Shaping a nanobody against a DUF4286 family protein

An arginine projects from a helix near the middle of this binding site, offering a positive charge among patches of hydrophobic side chains. Beside the helices run strands with backbone groups available for hydrogen bonding. The target is a DUF4286 family protein from Silvanigrella, possibly a single domain of it, and the binder is a nanobody. Every structure and outcome here is a computed prediction, untested by experiment.

Target sequence: MILYEVTCILKEKKIEEDFVKYMTTKHVKEVFDTGCFFNASFIKTENPLIYRSSYFVKNKELLDNYVSNFAPKLRQDVINKFSEGAIEFQRTVCEVLFHDSI

Starting nanobody: QVQLQESGGGLVQAGGSLRLSCAASGRTDSIYTMGWFRQAPGTEREFVAAIIWSSGNTYYADSVKGRFTISIDKAKNTVYLQMNSLKPEDTAVYYCAADGLGYSSPSGYYWGQGTQVTVSS

Co-folded model of the target and the binder:
């Protein structure tokens, strides 16, 4: 089981409200609807202007399929809405060694 | 933190072939995918092809399947795009792109400067 995580660093406070609305009402759902992931979350961190989207994926092949077939368009959609450079993205791929839920 | 340099663009007649190269330098150890996008004047940049650095698995836009082939030479940190059966609608600036893990980037990719491909009818 793999965690695919995207950290979003907003360069300007003025886009924050629109960005959160876009992510929570559209973008994360579109990522989930690709069928590559079985869980999706959008997370506000305690650091100002720093957010995360976290996606659980069963295996590397499904993640490779997402990154190659779906991510190019979905990433461009964000850039089209907020312009290039307004948001910095950092991506990590993690093996999940323990998972529990309440 | 990754630098990309494209080469191999040019003018070719319809039905012809070109091979693009993209050399990666800098922090290449975290590259997840490399690929190609293209942009014609007045259009959005569009996906062309990608290759998974570790496995060599390839992915193509429908418009180029069967005509274009992406490949890598890991020893040279270089990705290639072999473009066959070229059509006038393939005319664009072709950009090399890298998707790296642990990097911060403004678009989710690092981009090359682009190389012009012109297909004349």
């Amino acid at each position: 089981m793999i965690l695919y995580e995207v950290t979003c660093i907003l360069k300007e406070k003025k886009i924050e409200e629109d960005f959160v609305k876009y992510m929570t009402t559209k973008h994360v759902k579109e990522v989930f609807d690709t069928g590559c992931f079985f869980n999706a979350s959008f997370i506000k961190t305690e650091n100002p202007l720093i957010y995360r989207s976290s996606y659980f994926v069963k295996n590397k092949e499904l993640l490779d399929n997402y990154v190659s077939n779906f991510a190019p368009k979905l990433r461009q959609d964000v850039i089209n809405k907020f312009s290039e450079g307004a948001i910095e993205f950092q991506r990590t791929v993690c093996e999940v060694l323990f998972h529990d839920s309440i | 933190q990754v630098q990309l340099q494209e080469s191999g663009g040019g003018l070719v007649q319809a039905g012809g072939s070109l091979r693009l190269s993209c050399a990666a330098s800098g922090r290449t150890d975290s590259i997840y995918t490399m690929g190609w996008f293209r942009q014609a004047p007045g259009t959005e940049r569009e996906f062309v092809a990608a290759i998974i650095w570790s496995s060599g698995n390839t992915y193509y836009a429908d418009s180029v399947k069967g005509r274009f082939t992406i490949s890598i030479d890991k020893a040279k940190n270089t990705v290639y795009l072999q473009m066959n059966s070229l059509k006038p609608e393939d005319t664009a600036v072709y950009y090399c792109a890298a998707d790296g893990l642990g990097y911060s980037s403004p678009s989710g990719y690092y981009w090359g400067q682009g190389t012009q491909v012109t297909v004349s009818s």

Residues are numbered sequentially along each chain, without an antibody numbering scheme. At the start, the binder's CDR1 and CDR2 loops meet the target's helical face around Asp64, while CDR3 reaches from the target's central arginine, Arg75, to the strand carrying Phe89 and Arg91. All mutations are in the binder. Each mutant is made from and compared with the parent, meaning the best design so far.

Mutant 1. Ser54→Arg in CDR2 comes with Ser104→Arg in CDR3. Ser54 grazes the target's Lys60, and Ser104 lies loosely beside its Ile9 and Glu88. Predicted binding is essentially unchanged, so the parent stays. Arg104 rests against Ile9 and forms a salt bridge with Glu88, but Arg54 brings a positive charge close to Lys60. A gain and a penalty may be cancelling.

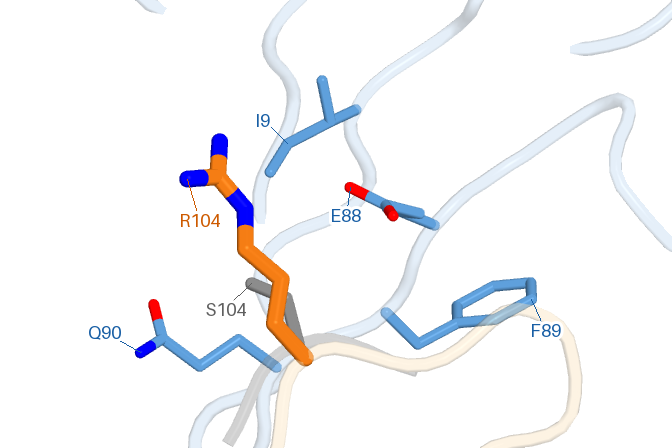
Ser104→Arg beside the target's Ile9, Glu88, Phe89 and Gln90, with the old side chain gray, the new one orange and target residues blue. These views use one predicted model apiece and draw its polar contacts as dashes; a bond that most other predictions lack is treated as absent in the text.

Mutant 2. Ser105→Gly and Ser107→Asn both alter CDR3. Ser105 pairs backbone to backbone with the target's Phe89, and Ser107 touches its Ile79 and Glu84. Binding is predicted to be weaker, and the pair is dropped. Asn107 keeps those contacts and hydrogen bonds to the target's Gly85 backbone, but Gly105 lets go of Phe89 and the binder's Gly102 loses its bond to the target's Gln90. A looser hold on the strand may be responsible, though neither mutation can be singled out.

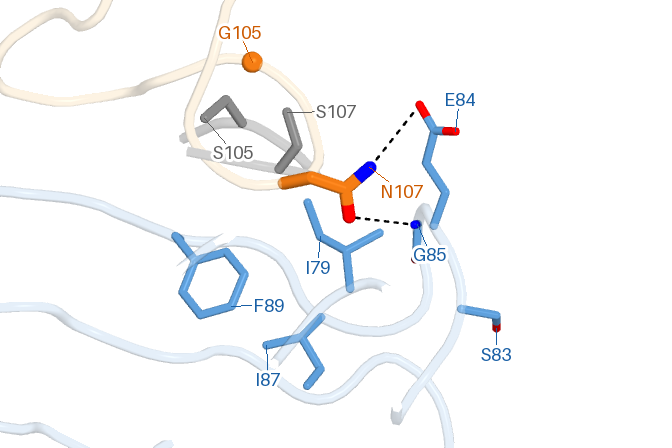
Ser107→Asn and Ser105→Gly, with target residues including Ile79, Glu84, Gly85 and Phe89.

Mutant 3. Ile52→Phe in CDR2 is paired with Ser105→Gly. Ile52 touches only the target's Asp64, while Ser105 makes the backbone bond to Phe89. This mutant has stronger predicted binding and becomes the parent. Phe52 spreads across the target's Asp64, Val67 and Ser68, whereas Gly105 only brushes Phe89, and a few contacts elsewhere fall away. The broad ring covering more helix is a plausible source of the gain, although it is not tested alone.

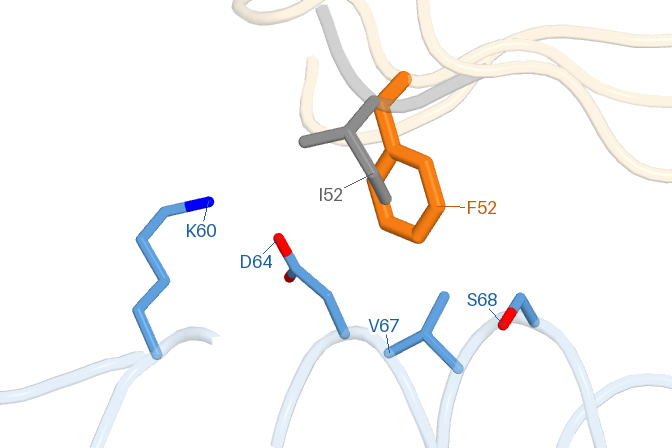
Ile52→Phe against the target's Lys60, Asp64, Val67 and Ser68.

Mutant 4. Ser54→Arg is now tried alone, at a serine with no lasting target contact in this parent. Predicted binding is much weaker, with no reliable placement of the nanobody, and the parent stands. Repulsion from the target's Lys60 is a reasonable guess. In mutant 1, the salt bridge from Arg104 or the different parent may have masked that cost.

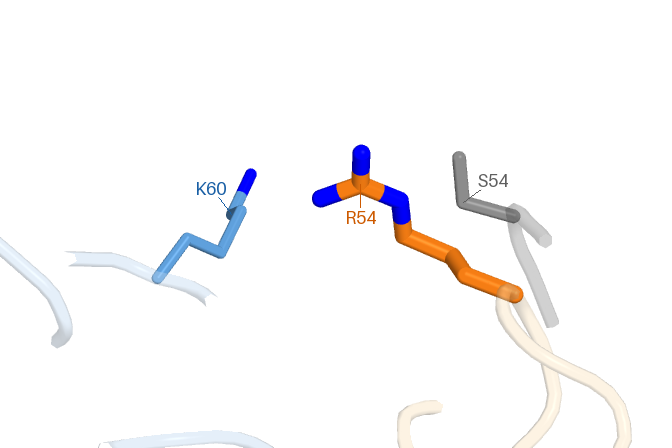
Ser54→Arg near the target's Lys60.

Mutant 5. Tyr59→Ser shortens a CDR2 residue that leans on the target's Ser68. The result is far weaker predicted binding, and the mutation is discarded. No dependable complex emerges to inspect, but serine keeps a hydroxyl while giving up the ring, which suggests that the ring's coverage of the helix matters.

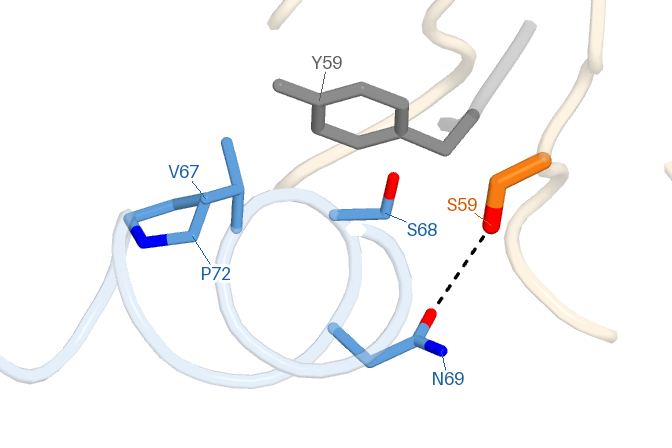
Tyr59→Ser with the target's Val67, Ser68, Asn69 and Pro72.

Mutant 6. Tyr59→Trp is combined with Gly100→Ala in CDR3. Tyr59 contacts the target's Ser68, and Gly100 skims its Arg91. Predicted binding comes out weaker, so neither is kept. Trp59 reaches the target's Val67 as well as Ser68 and hydrogen bonds to the Ser68 backbone, while Ala100 makes no persistent contact. These contacts do not explain the loss, a reminder that touching more of the target is no guarantee.

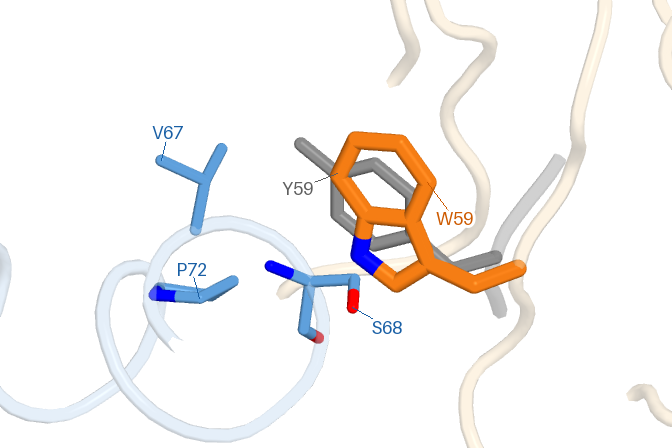
Tyr59→Trp with the target's Val67, Ser68 and Pro72.

Mutant 7. Phe52→Gly and Tyr59→Leu replace the CDR2 rings that together cover the target's Asp64, Val67 and Ser68. Binding is predicted to be much weaker, and the parent is retained. The nanobody finds no convincing position. Glycine has no side chain and leucine lacks a flat face, so the helix probably loses much of its cover.

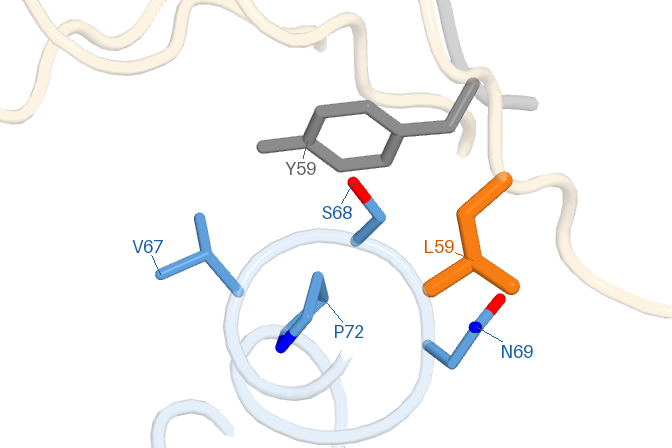
Tyr59→Leu with the target's Val67, Ser68, Asn69 and Pro72.

Mutant 8. Leu101→Phe and Gly105→His enlarge two CDR3 residues. Leu101 sits against the target's Val93, and Gly105 lightly touches its Phe89. Predicted binding hardly moves, leaving the parent in place. Phe101 keeps the Val93 contact, and His105 lies against Phe89 and hydrogen bonds to its backbone, but the binder's Ser107 loses the target's Ile79. The loop seems to trade one contact for another.

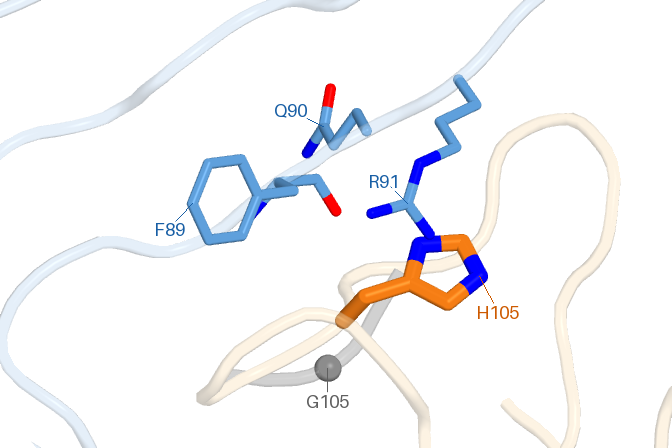
Gly105→His beside the target's Phe89, Gln90 and Arg91.

Mutant 9. Asp99→Met and Gly108→Ser change CDR3 near the target's arginines. Asp99 forms salt bridges with Arg75 and Arg91, and Gly108 lies just within reach of Phe89 and Arg91. Far weaker binding is predicted, and both mutations are set aside. With no trustworthy complex, the cause is an inference: methionine cannot balance those positive charges, and serine may also crowd the loop.

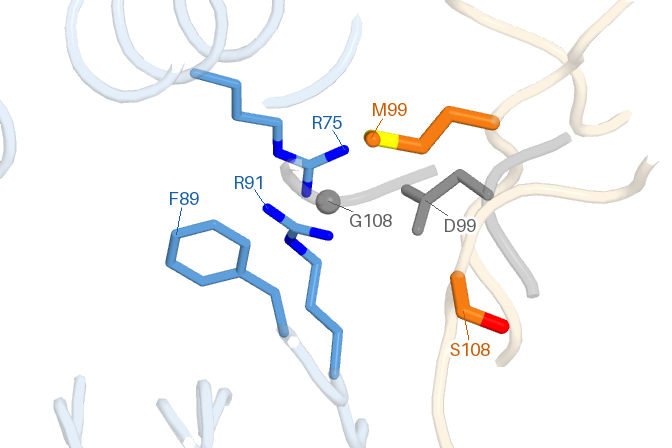
Asp99→Met and Gly108→Ser with the target's Arg75, Phe89 and Arg91.

Mutant 10. Asp99→Tyr accompanies Gly102→Leu. Asp99 holds the same salt bridges, and Gly102 hydrogen bonds through its backbone to the target's Gln90 and Arg91. Predicted binding is again much weaker, and the parent stays. The docking is too uncertain to read. Loss of the negative charge is shared with mutant 9, but leucine could also disturb a backbone shape that glycine adopts easily.

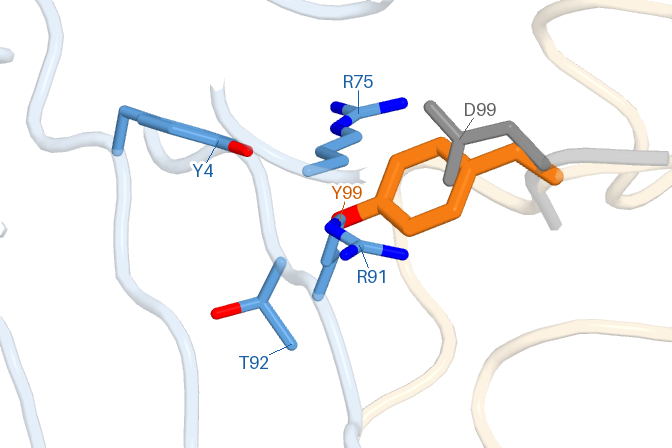
Asp99→Tyr, overlaid on the parent's pose, with the target's Tyr4, Arg75, Arg91 and Thr92.

Mutant 11. Pro106→Glu replaces a CDR3 residue that makes only glancing contact with the target's Gly85 and Ile87. The mutant is predicted to bind far more weakly and is not kept. It has no well-defined bound position. Proline restricts the backbone and may hold the loop in shape, and a glutamate could also be unwelcome near the target's Glu84 and Glu88.

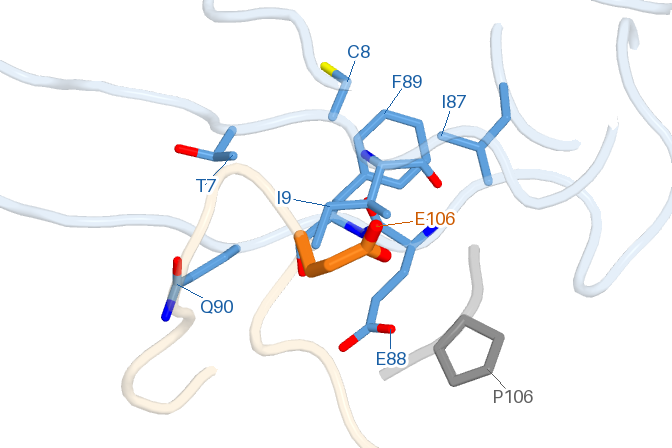
Pro106→Glu, overlaid on the parent's pose, with target residues including Ile9, Ile87, Glu88 and Phe89.

Mutant 12. Phe52→His and Tyr59→Gly alter the residues lying over the target's Asp64, Val67 and Ser68. Much weaker predicted binding leaves the parent unchanged. No credible complex forms in the prediction. Histidine is smaller and more polar than phenylalanine, but judging from mutant 5, losing the Tyr59 ring could be enough by itself.

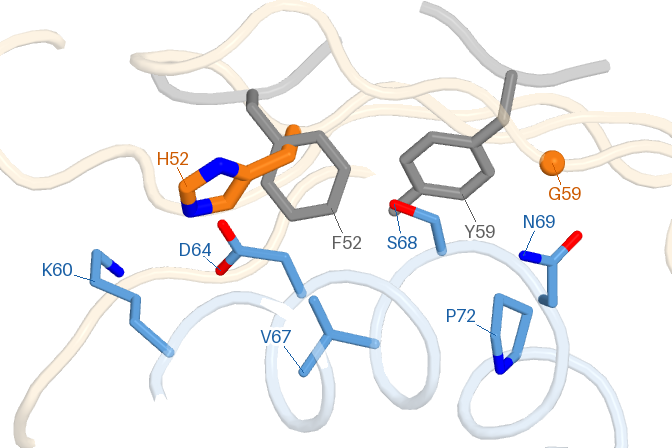
Phe52→His and Tyr59→Gly with target residues including Asp64, Val67, Ser68 and Pro72.

Mutant 13. Gly100→Ile adds a branched side chain where CDR3 skims the target's Arg91. Predicted binding is stronger, and this becomes the parent. Ile100 itself has no steady target contact. Elsewhere, the binder's Tyr59 gains the target's Pro72, while its Tyr109 stops leaning on Arg75. The effect is probably indirect, perhaps a bracing of the loop that the smaller alanine in mutant 6 may not have supplied.

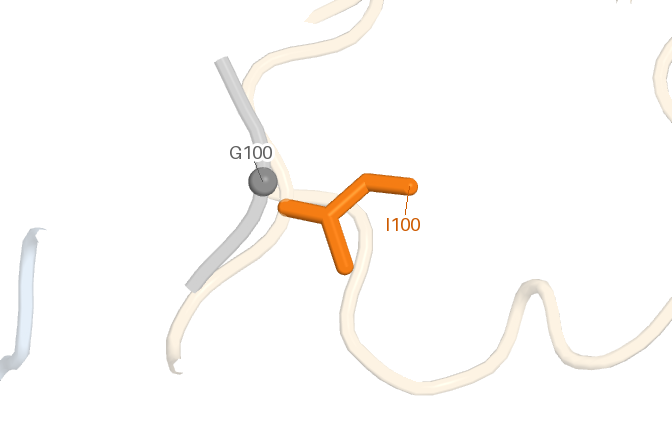
Gly100→Ile, with no target residue close enough to be drawn.

Mutant 14. Gly105→Val changes a residue that, in this parent, pairs backbone to backbone with the target's Phe89. Weaker binding is predicted, so glycine stays. Val105 preserves that pairing, but the binder's Ser107 loses a hydrogen bond to the target's Arg91 and its framework Arg45 loses one to Gln76, while other contacts appear. Since histidine was tolerated in mutant 8, branching next to the backbone may matter more than size.

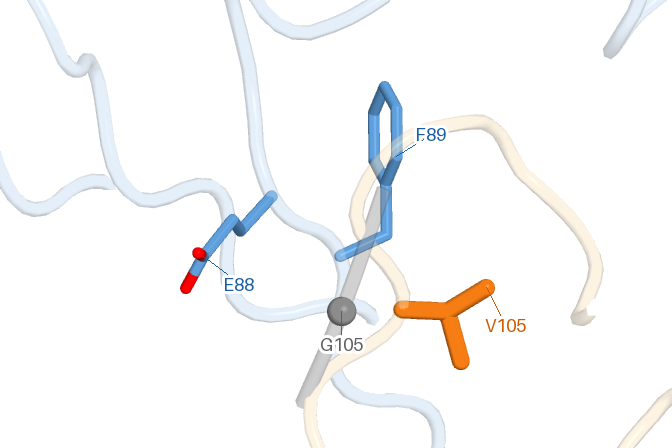
Gly105→Val beside the target's Glu88 and Phe89.

Mutant 15. Tyr59→Trp returns with Gly108→Leu. Tyr59 now covers the target's Val67, Ser68 and Pro72, and the Gly108 backbone hydrogen bonds to its Arg91. Predicted binding is far weaker, and neither mutation carries forward. Trp59 bonds to the Ser68 backbone but gives up Pro72. Leu108 keeps the Arg91 bond and presses against the target's Arg75, Ile79 and Phe89, while the binder's Arg45 loses its links to Gln76 and Glu84. Despite new bonds from CDR3, the added bulk may shift the nanobody out of its seat.

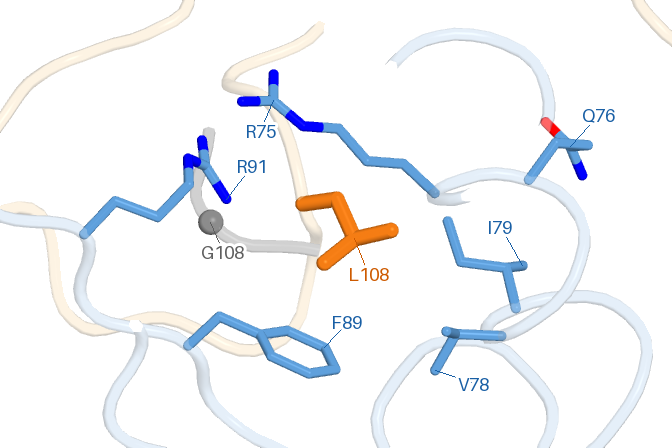
Gly108→Leu among target residues including Arg75, Ile79, Phe89 and Arg91.

Mutant 16. Ser104→Arg and Ser107→Asn are tried together. Ser104 sits loosely by the target's Ile9 and Glu88, and Ser107 touches its Ile79 and bonds through the backbone to Arg91. The pair gives stronger predicted binding and makes the new parent. Arg104 lies against Ile9 and forms a salt bridge with Glu88, despite the target's nearby Lys11. Asn107 keeps the serine's contacts and adds a backbone pairing with the target's Ile87. Either may help, and their earlier partners, Arg54 and Gly105, or the different parent may have hidden the benefit.

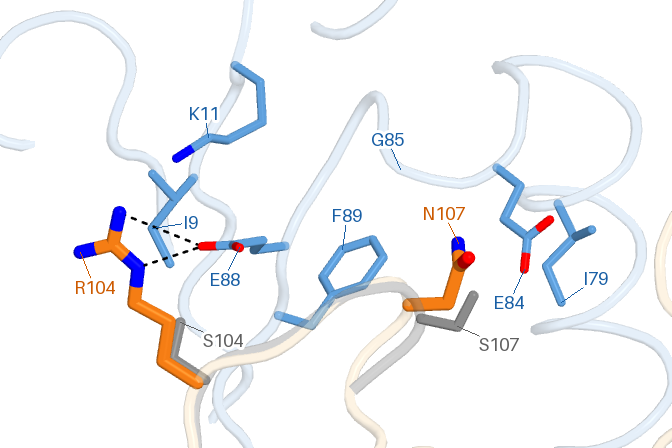
Ser107→Asn and Ser104→Arg with target residues including Ile9, Lys11, Ile79 and Glu88.

Mutant 17. Leu101→Glu changes the side chain resting on the target's Val93. Binding is predicted to be much weaker, and leucine is retained. The nanobody cannot be placed with any certainty. Phenylalanine was accepted here in mutant 8, so this spot probably needs a hydrophobic partner, and burying a carboxylate against valine would be costly.

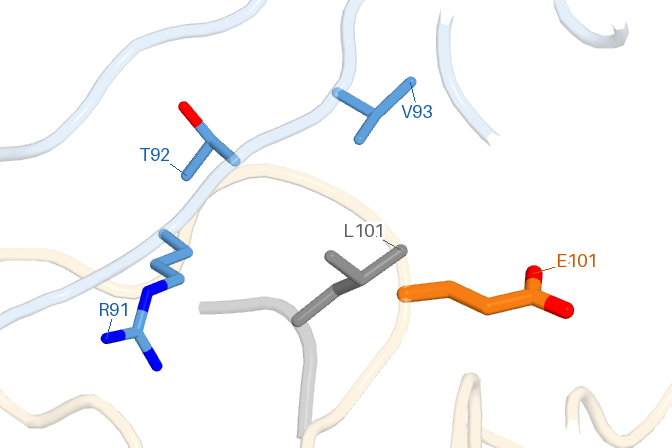
Leu101→Glu, overlaid on the parent's pose, with the target's Arg91, Thr92 and Val93.

Mutant 18. Phe52→Leu is joined by Gly105→Tyr. Phe52 spans the target's Asp64, Val67 and Ser68, and Gly105 pairs with its Phe89 backbone. Far weaker predicted binding follows, so the parent holds. Leu52 reaches only Asp64, as the original isoleucine did. Tyr105 keeps the pairing, touches the target's Arg91 and hydrogen bonds to it, but the binder's Asn107 slips from Ile79 to Glu84. Reduced cover on the helix and a displaced CDR3 could both contribute.

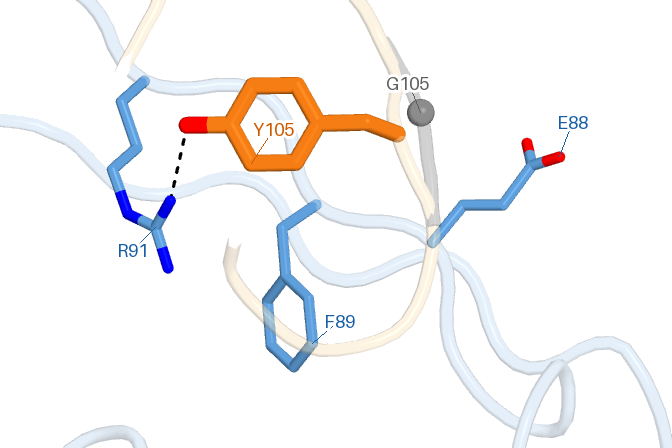
Gly105→Tyr with the target's Glu88, Phe89 and Arg91.

Mutant 19. Tyr32→Phe in CDR1 comes with Tyr103→Met in CDR3. Tyr32 lies against the target's Lys60, Leu63 and Val67 and hydrogen bonds to Asp64, while Tyr103 brushes the strand from Phe89 to Arg91. Predicted binding is much weaker, and both are dropped. Phe32 retains only Val67, and Met103 touches the strand as lightly as before. The missing hydroxyl at position 32 is the likelier cause, though Tyr103 could have a role in supporting its loop.

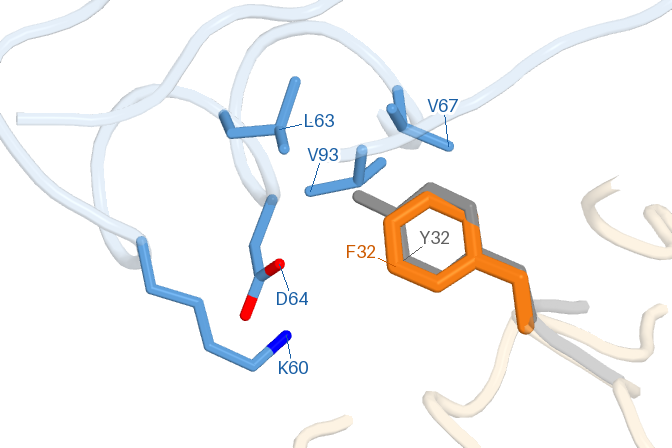
Tyr32→Phe with the target's Lys60, Leu63, Asp64, Val67 and Val93.

The best design overall is mutant 16, which carries Ile52→Phe, Gly100→Ile, Ser104→Arg, Ser105→Gly and Ser107→Asn. Its predicted binding is far stronger than that of the starting nanobody, and its interface is modelled with confidence.

Final nanobody: QVQLQESGGGLVQAGGSLRLSCAASGRTDSIYTMGWFRQAPGTEREFVAAIFWSSGNTYYADSVKGRFTISIDKAKNTVYLQMNSLKPEDTAVYYCAADILGYRGPNGYYWGQGTQVTVSS

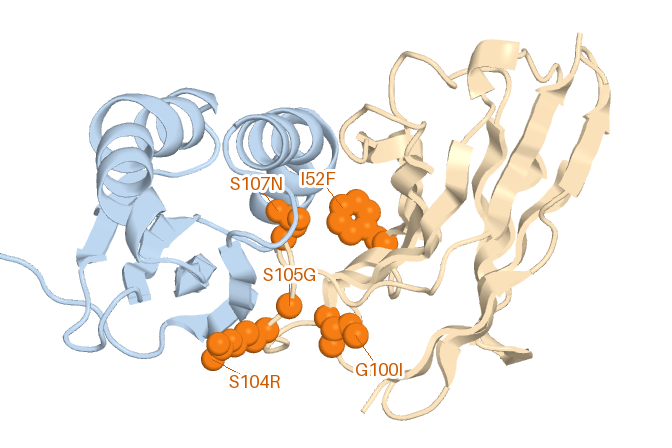
The whole final complex, with the target pale blue, the binder pale orange and the side chains that differ from the start as orange spheres.

On the target's helical face, from Lys60 to Pro72, the predictions favor aromatic cover: the binder's Tyr32 with its hydroxyl toward Asp64, Phe52 over Val67 and Ser68, and Tyr59 reaching Pro72. In the framework, Phe47 also meets Pro72, and Arg45 pairs with the target's Glu84. In CDR3, they favor an acid at position 99 for the target's Arg75 and Arg91, a hydrophobic residue at 101 for Val93, and isoleucine at 100, apparently for loop shape. Arg104, facing the target's Glu88, and Asn107 are favored as a pair. The binder's Gly102, Gly105 and Gly108 hold the target's strand through their backbones, with Pro106 probably setting the turn.

The predictions argue against arginine at binder position 54 near the target's Lys60, an acid at 101 or 106, and valine at 105. Mutants that remove the ring at 52 or 59, swap Tyr59 for tryptophan, or add a side chain at 102 or 108 also fare poorly, though most of that evidence comes from paired mutations.